The target is arginine--tRNA ligase from Gammaproteobacteria, possibly a single domain of it.

Target sequence: MKEKNPEVAEVELRSIAKAVGISAVKYADLSKHRASDYSFNFDQMLSFEGNTAPYLLYAYTRVAGVFRKLGTPFDASKGQIVLAAPQEQELAARLAQFTETLNNVAEKGTPHVLCAYLYDLAGLFSSFYENCPILGAENPDQQQSRLRLAALTGRTLKQGLDLLGLETLERM

Starting minibinder: NPAEEELKYQVSQFRVAMEGMLEQFKKDVRKKAKKGEITEEEKEEMIKRAEKNKEKSIKMFTKDMKKDMEAYEKLLEEQN

Here is the predicted structure of the unmutated complex.
């Protein structure tokens, strides 16, 4: 790997940080319903508590980590889904609602609804991740199903963020 | 150790993201204070809380990613 000029590398890093910062502020703004009283705690956009960019980035990073550890390409479009645990069932059900959610958001012009969906999805994924071992699954069919759920979660999070104009999180 | 290098890389990337978020947050609240939408005292309090939230989030991320890496390494040992 060629070593870059330190000044060029610093400019690139600063550019990425700026783009991520702009996206996180936009997410914090988009996640609020205009007709509702919103908290004076805007600083919470930097916390894991609540519907925040750090919370979504963490979920996405966990998905990416699973596939780096797997070490081989995975085709999420194939295979069966096996829903034995409640956490698997809840995650799968929420994933299935993505297209309907997007239609409602587009029709009503309500991006906070998409943000709420992504927050709920990230929480359901966290519960799934912690209670349903993916790489440590007991048998190949269960592992394949859990990998597919994880892959679909990552793609759905990315697609939702891309639709909000926040695609820079994947660049990290 | 490649796993430790990957953890270091991921933590570094998350820190860059969090620092970018803080800088944009500061820019936004400073603009609001200049417009009179919030007081200088409110601005200073918001920035102080945001800095604390940033550090807490980086600490929690690092701890969790380290646990994930260690749990995976242990799983591989049990399978061998």
């Amino acid at each position: 790997m060629k070593e870059k000029n330190p000044e060029v590398a610093e400019v690139e890093l600063r550019s990425i940080a700026k783009a991520v910062g702009i996206s996180a502020v936009k997410y914090a703004d988009l996640s609020k319903h205009r007709a509702s009283d919103y908290s004076f705690n805007f600083d919470q956009m930097l916390s894991f508590e609540g519907n925040t960019a750090p919370y979504l980035l963490y979920a996405y990073t966990r998905v990416a980590g699973v596939f780096r550890k797997l070490g081989t390409p995975f085709d999420a479009s194939k295979g069966q889904i096996v829903l034995a645990a409640p956490q698997e069932q809840e995650l799968a059900a929420r994933l299935a609602q993505f297209t309907e959610t997007l239609n409602n958001v587009a029709e009503k012009g309500t991006p906070h609804v998409l943000c709420a969906y992504l927050y709920d999805l990230a929480g359901l994924f966290s519960s799934f991740y912690e209670n349903c071992p993916i790489l440590g699954a007991e048998n190949p069919d269960q592992q394949q199903s859990r990998l597919r759920l994880a892959a679909l979660t990552g793609r759905t999070l990315k697609q939702g963020l891309d639709l909000l104009g926040l695609e820079t999180l994947e660049r990290m | 150790n490649p796993a430790e290098e990957e953890l270091k890389y991921q933590v570094s990337q998350f820190r860059v993201a969090m620092e970018g978020m803080l800088e944009q947050f500061k820019k936004d609240v400073r603009k609001k204070a200049k417009k009179g939408e919030i007081t200088e005292e409110e601005k200073e309090e918001m920035i102080k809380r945001a800095e604390k939230n940033k550090e807490k989030s980086i600490k929690m991320f690092t701890k969790d990613m380290k646990k994930d890496m260690e749990a995976y390494e242990k799983l591989l040992e049990e399978q061998n």

Every structure and outcome here is a computed prediction, and none rests on a binding measurement.

Round 1 puts tyrosine in place of the binder's Met21, and predicted affinity is far lower. Met21, on the first helix, lies against a nonpolar patch made by the target's Val20, Ala24, Leu46, Ala53 and Pro54. The variant cannot be placed reliably, so its contacts are unknown, but a rigid ring probably fits that patch less well than a flexible chain.

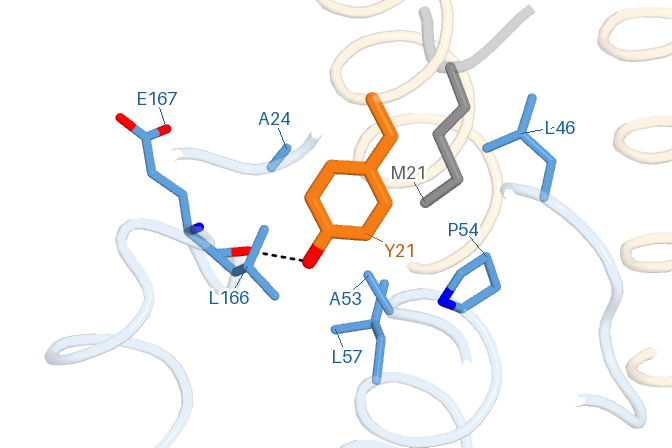
Tyrosine in place of Met21 near target Ala24, Leu46, Ala53, Pro54 and Leu57, with the old side chain gray, the new one orange and target residues blue. Here and below, any dashes link polar atoms that lie close in one sampled model; the text counts only contacts that most of the models share.

With histidine in place of Tyr72 in round 2, the binder is much less likely to bind, by the model. On the binder's second helix, Tyr72 hydrogen bonds to the backbone of target Lys69 and rests against Lys69 and Leu135. No dependable binding mode emerges for histidine, which may be too short and polar to fill that role.

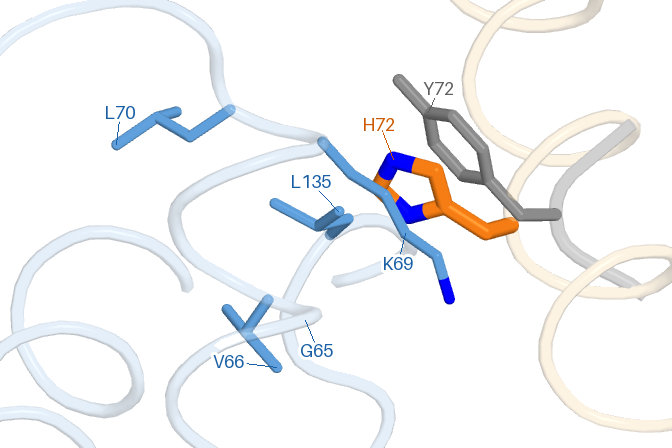
Histidine in place of Tyr72, overlaid on the earlier design's pose, with target Gly65, Lys69 and Leu135.

Round 3 tries proline in place of Gln24, a large predicted loss. The glutamine lies along the target helix carrying Gly21, Ile22 and Val25. The variant's position is uncertain, but proline lacks a backbone amide hydrogen and plausibly distorts the binder's first helix.

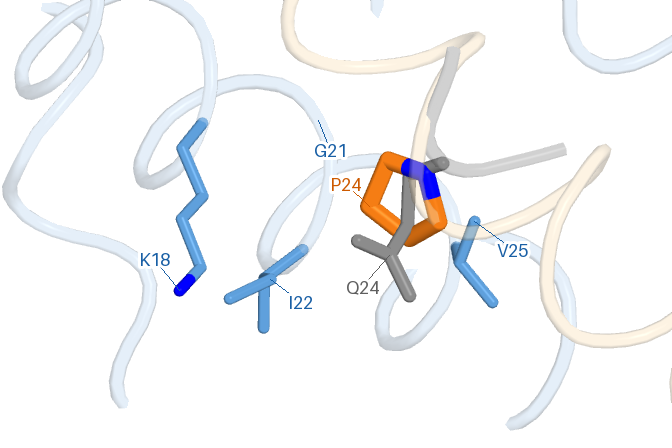
Proline in place of Gln24, overlaid on the earlier design's pose, with target Gly21, Ile22 and Val25.

In round 4, alanine in place of Val16 and tryptophan in place of Phe25 are predicted to diminish binding sharply. In the parent, still the starting design, Val16 touches target Ala17, while Phe25 meets target Phe42, Asp43, Met45 and Leu46. Tryptophan may crowd that site, but with paired mutations and no trustworthy model of the complex, neither can be singled out.

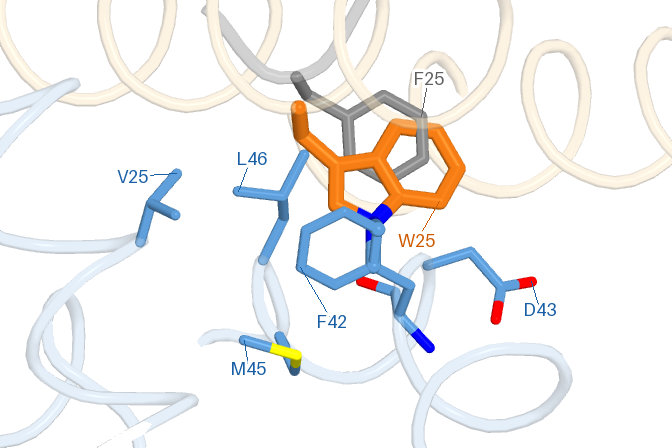
Tryptophan in place of Phe25, with target Phe42, Asp43, Met45 and Leu46.

Round 5 combines lysine in place of Val16 with isoleucine in place of Leu75, and predicted affinity is much lower. The parent's Leu75 touches the target loop at Leu135 and Gly136, while the variant finds no convincing placement. A charge beside nonpolar target Ala17 could be costly, as could a beta-branched residue in the second helix. Both variants that replace Val16 fare badly, though each carries another mutation.

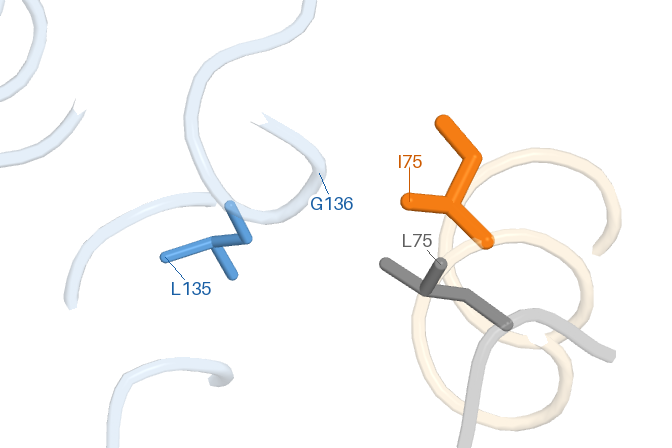
Isoleucine in place of Leu75, with target Leu135 and Gly136.

Glutamate in place of Gln10 and alanine in place of Phe25 give a predicted gain in round 6. Gln10 only grazes target Thr61 and Arg68, whereas Glu10 rests against Thr61 and forms a salt bridge with Arg68. Ala25 keeps only the contact with target Phe42, and the binder shifts. Its Glu6 reaches target Lys69 and its Tyr9 reaches Arg68, while its Met21 trades target Val20 and Ala24 for Leu57. The charge pairing may help, and so may the room left by the ring, but their effects cannot be separated. This design becomes the parent.

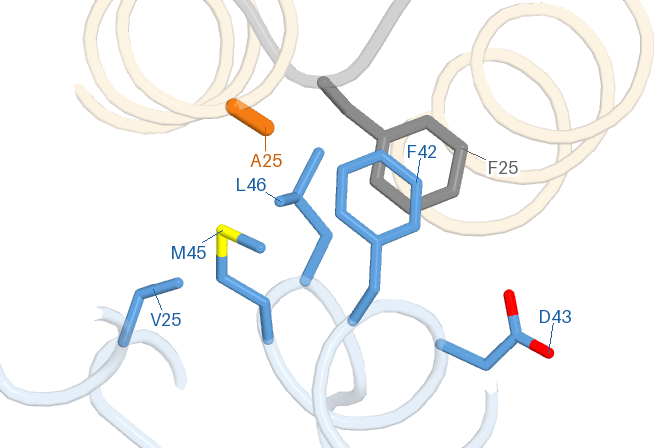
Alanine in place of Phe25, with target Phe42, Asp43, Met45 and Leu46.

Round 7 puts phenylalanine in place of Met21, which leaves the binder less likely to bind, by the model. The ring touches the same target residues as methionine: Leu46, Ala53, Pro54 and Leu57. Elsewhere, some contacts form and others go, including binder Tyr9 with target Arg68. The local contacts do not explain the loss, though the tyrosine result also suggests that this patch prefers a pliable chain to a ring.

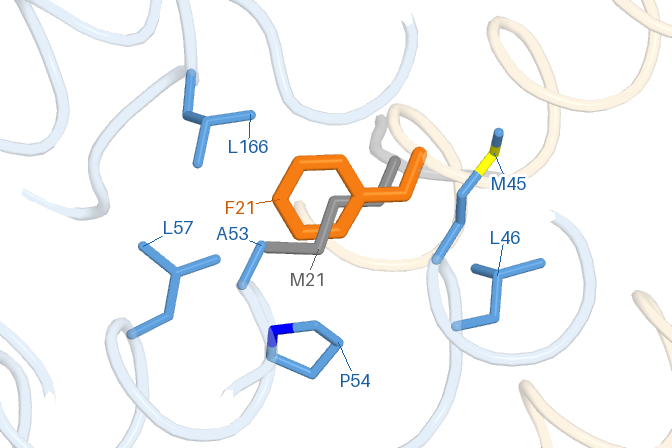
Phenylalanine in place of Met21, with target Leu46, Ala53, Pro54 and Leu57.

Tyrosine in place of Glu6, in round 8, is predicted to diminish binding. Glu6 forms a salt bridge with target Arg68 and touches Lys69. Tyrosine lies against both but cannot pair with their charges, and binder Tyr9 loses its contact with Arg68. This basic patch appears to value an acid over extra aromatic surface.

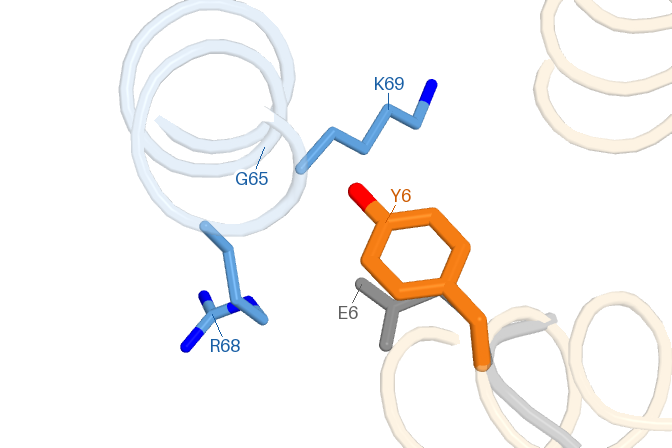
Tyrosine in place of Glu6, with the old binder overlaid on the new pose, beside target Arg68 and Lys69.

For round 9, glutamate goes in place of Leu75, and predicted affinity is lower. Leucine touches target Leu135, whereas glutamate touches Pro133 instead and gains no salt bridge. Contacts along the first helix also rearrange. A likely cost is giving up hydrophobic contact for a charge with no partner.

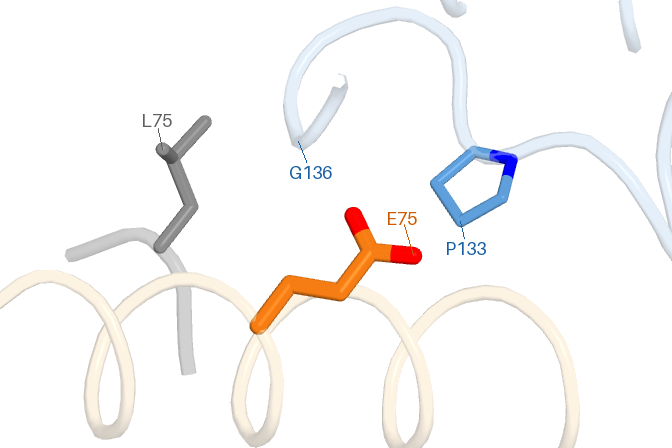
Glutamate in place of Leu75, with the old binder overlaid on the new pose, beside target Pro133 and Gly136.

Round 10 puts arginine in place of Asn53 and is predicted to boost binding. Both side chains, on the second helix, hydrogen bond to the backbone of target Asp43 and touch Leu46, but arginine also reaches Ser47. Its length may let it cover more of this loop, although it forms no salt bridge with Asp43. Other shifts may contribute: binder Ala17 gains target Met172, and binder Met21 regains target Ala24, while hydrogen bonds to target Tyr38 and Ser39 disappear. Arg53 joins Glu10 and Ala25 in the new parent.

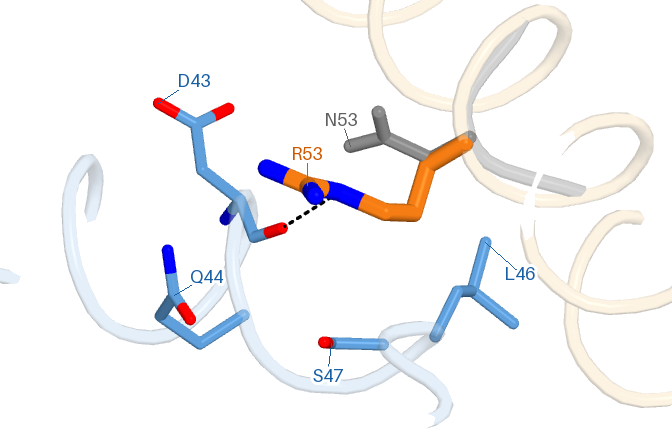
Arginine in place of Asn53, with the old binder overlaid on the new pose, beside target Asp43, Leu46 and Ser47.

In round 11, threonine in place of Ser57 and tyrosine in place of Leu75 leave predicted affinity about the same. Threonine keeps serine's hydrogen bonds to the backbone of target Leu46 and Phe48, and tyrosine touches target Leu135 and Gly136 as leucine does. Each seems to preserve what matters, a small hydroxyl-bearing side chain at 57 and nonpolar surface at 75. Neither is carried forward.

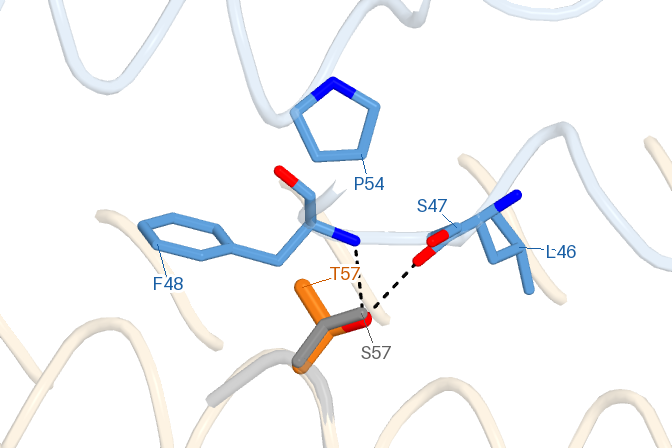
Threonine in place of Ser57, with target Leu46, Ser47 and Phe48.

Serine in place of Glu10 and methionine in place of Lys32 bring a large predicted loss in round 12. Serine hydrogen bonds to target Arg68 but gives up the salt bridge and the contact with Thr61. Methionine touches target Tyr38 just as lysine does, although binder Met46 loses that residue. The missing charge pair is the more obvious suspect, and would fit round 6, but position 10 is not changed alone in either round.

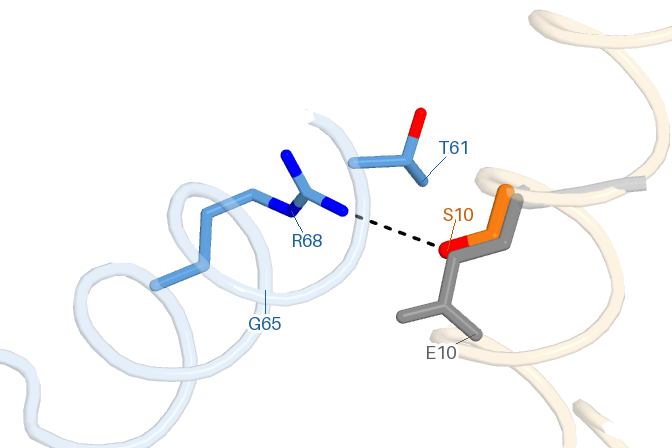
Serine in place of Glu10, with target Thr61, Gly65 and Arg68.

Round 13 pairs histidine in place of Met21 with asparagine in place of Ser57, and the binder is far less likely to bind, by the model. Its placement is too uncertain to read contacts from. Histidine brings a polar ring to the nonpolar patch around target Leu46 and Pro54, where the other rings also fare poorly. Asparagine may be unable to reproduce serine's hydrogen bonds to the target backbone. Either or both could be responsible.

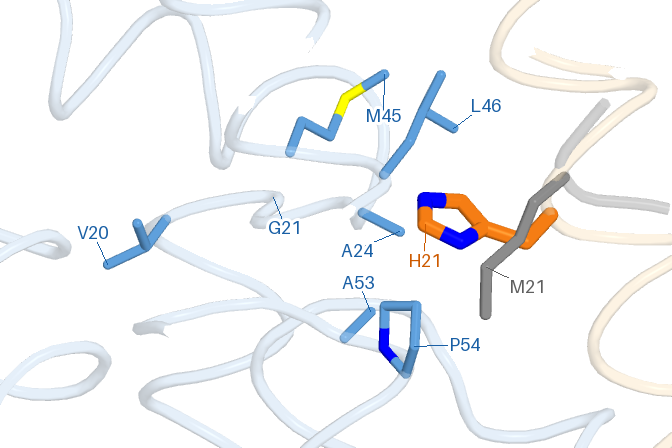
Histidine in place of Met21, with target Gly21, Ala24, Leu46, Ala53 and Pro54.

With tyrosine in place of Phe14 in round 14, predicted affinity is essentially unchanged. Phenylalanine sits against target Phe48, Pro54 and Leu57. Tyrosine hydrogen bonds to the Pro54 backbone, keeps Leu57 and exchanges Phe48 for Tyr58. Hydrogen bonds also appear elsewhere, while binder Glu10 loses target Thr61 and binder Ala17 loses target Met172. These trades may simply cancel, and the parent keeps Phe14.

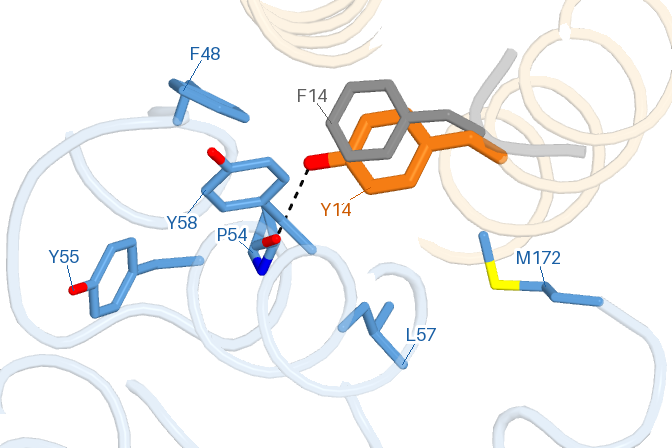
Tyrosine in place of Phe14, with target Phe48, Pro54, Leu57 and Tyr58.

Round 15 tries glutamate in place of Asp68, and the result is a predicted loss. Both acids form a salt bridge with target Arg62 and hydrogen bond to Tyr129, so their own contacts offer no explanation. Binder Met65 does lose target Arg62, and binder Ala17 loses target Met172, which hints that the longer side chain nudges the binder out of position.

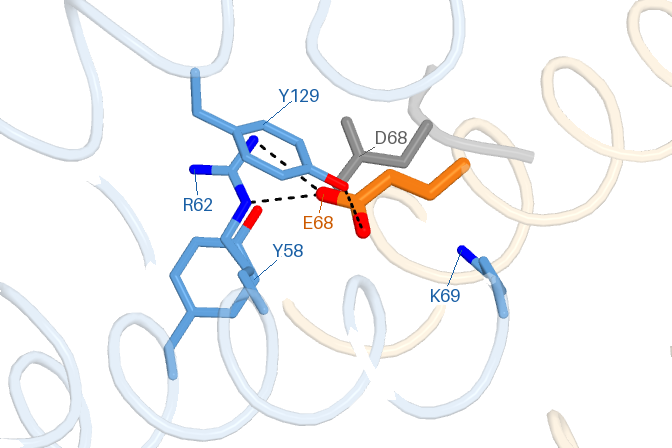
Glutamate in place of Asp68, with target Arg62 and Tyr129.

The best design overall is the one from round 10, with glutamate in place of Gln10, alanine in place of Phe25 and arginine in place of Asn53. Its predicted affinity is far higher than that of the starting design, and its interface is modelled with confidence.

Final minibinder: NPAEEELKYEVSQFRVAMEGMLEQAKKDVRKKAKKGEITEEEKEEMIKRAEKRKEKSIKMFTKDMKKDMEAYEKLLEEQN

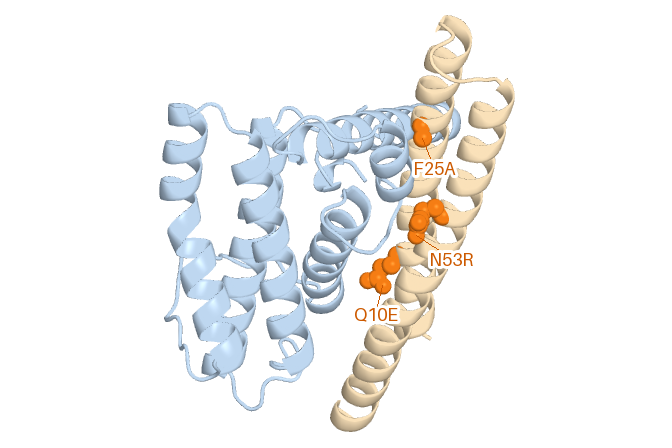
The whole final complex, with the target pale blue, the binder pale orange and the side chains that differ from the start as orange spheres.

For this target, the predictions favor a hydrophobic center bordered by matched charges. The binder's Phe14, Met18, Met21 and Phe61 cover the surface around target Leu46, Phe48, Pro54, Leu57 and Tyr58. Position 21 does best with methionine, and rings there are best avoided, while position 14 accepts phenylalanine or tyrosine. Along the target loop from Leu46 to Phe48, the favored partners are arginine at binder position 53 and serine at 57, where threonine also appears tolerated.

Around that center, the predictions favor glutamates at binder positions 6 and 10 facing target Arg68, and aspartate rather than glutamate at 68 facing target Arg62 and Tyr129. Alanine serves at 25, at least alongside Glu10. Tyrosine is preferred to histidine at 72, and position 75 wants leucine or perhaps tyrosine rather than an acid. Proline at 24 should be avoided, and Val16 is safest left alone, though the evidence for that comes only from paired mutations.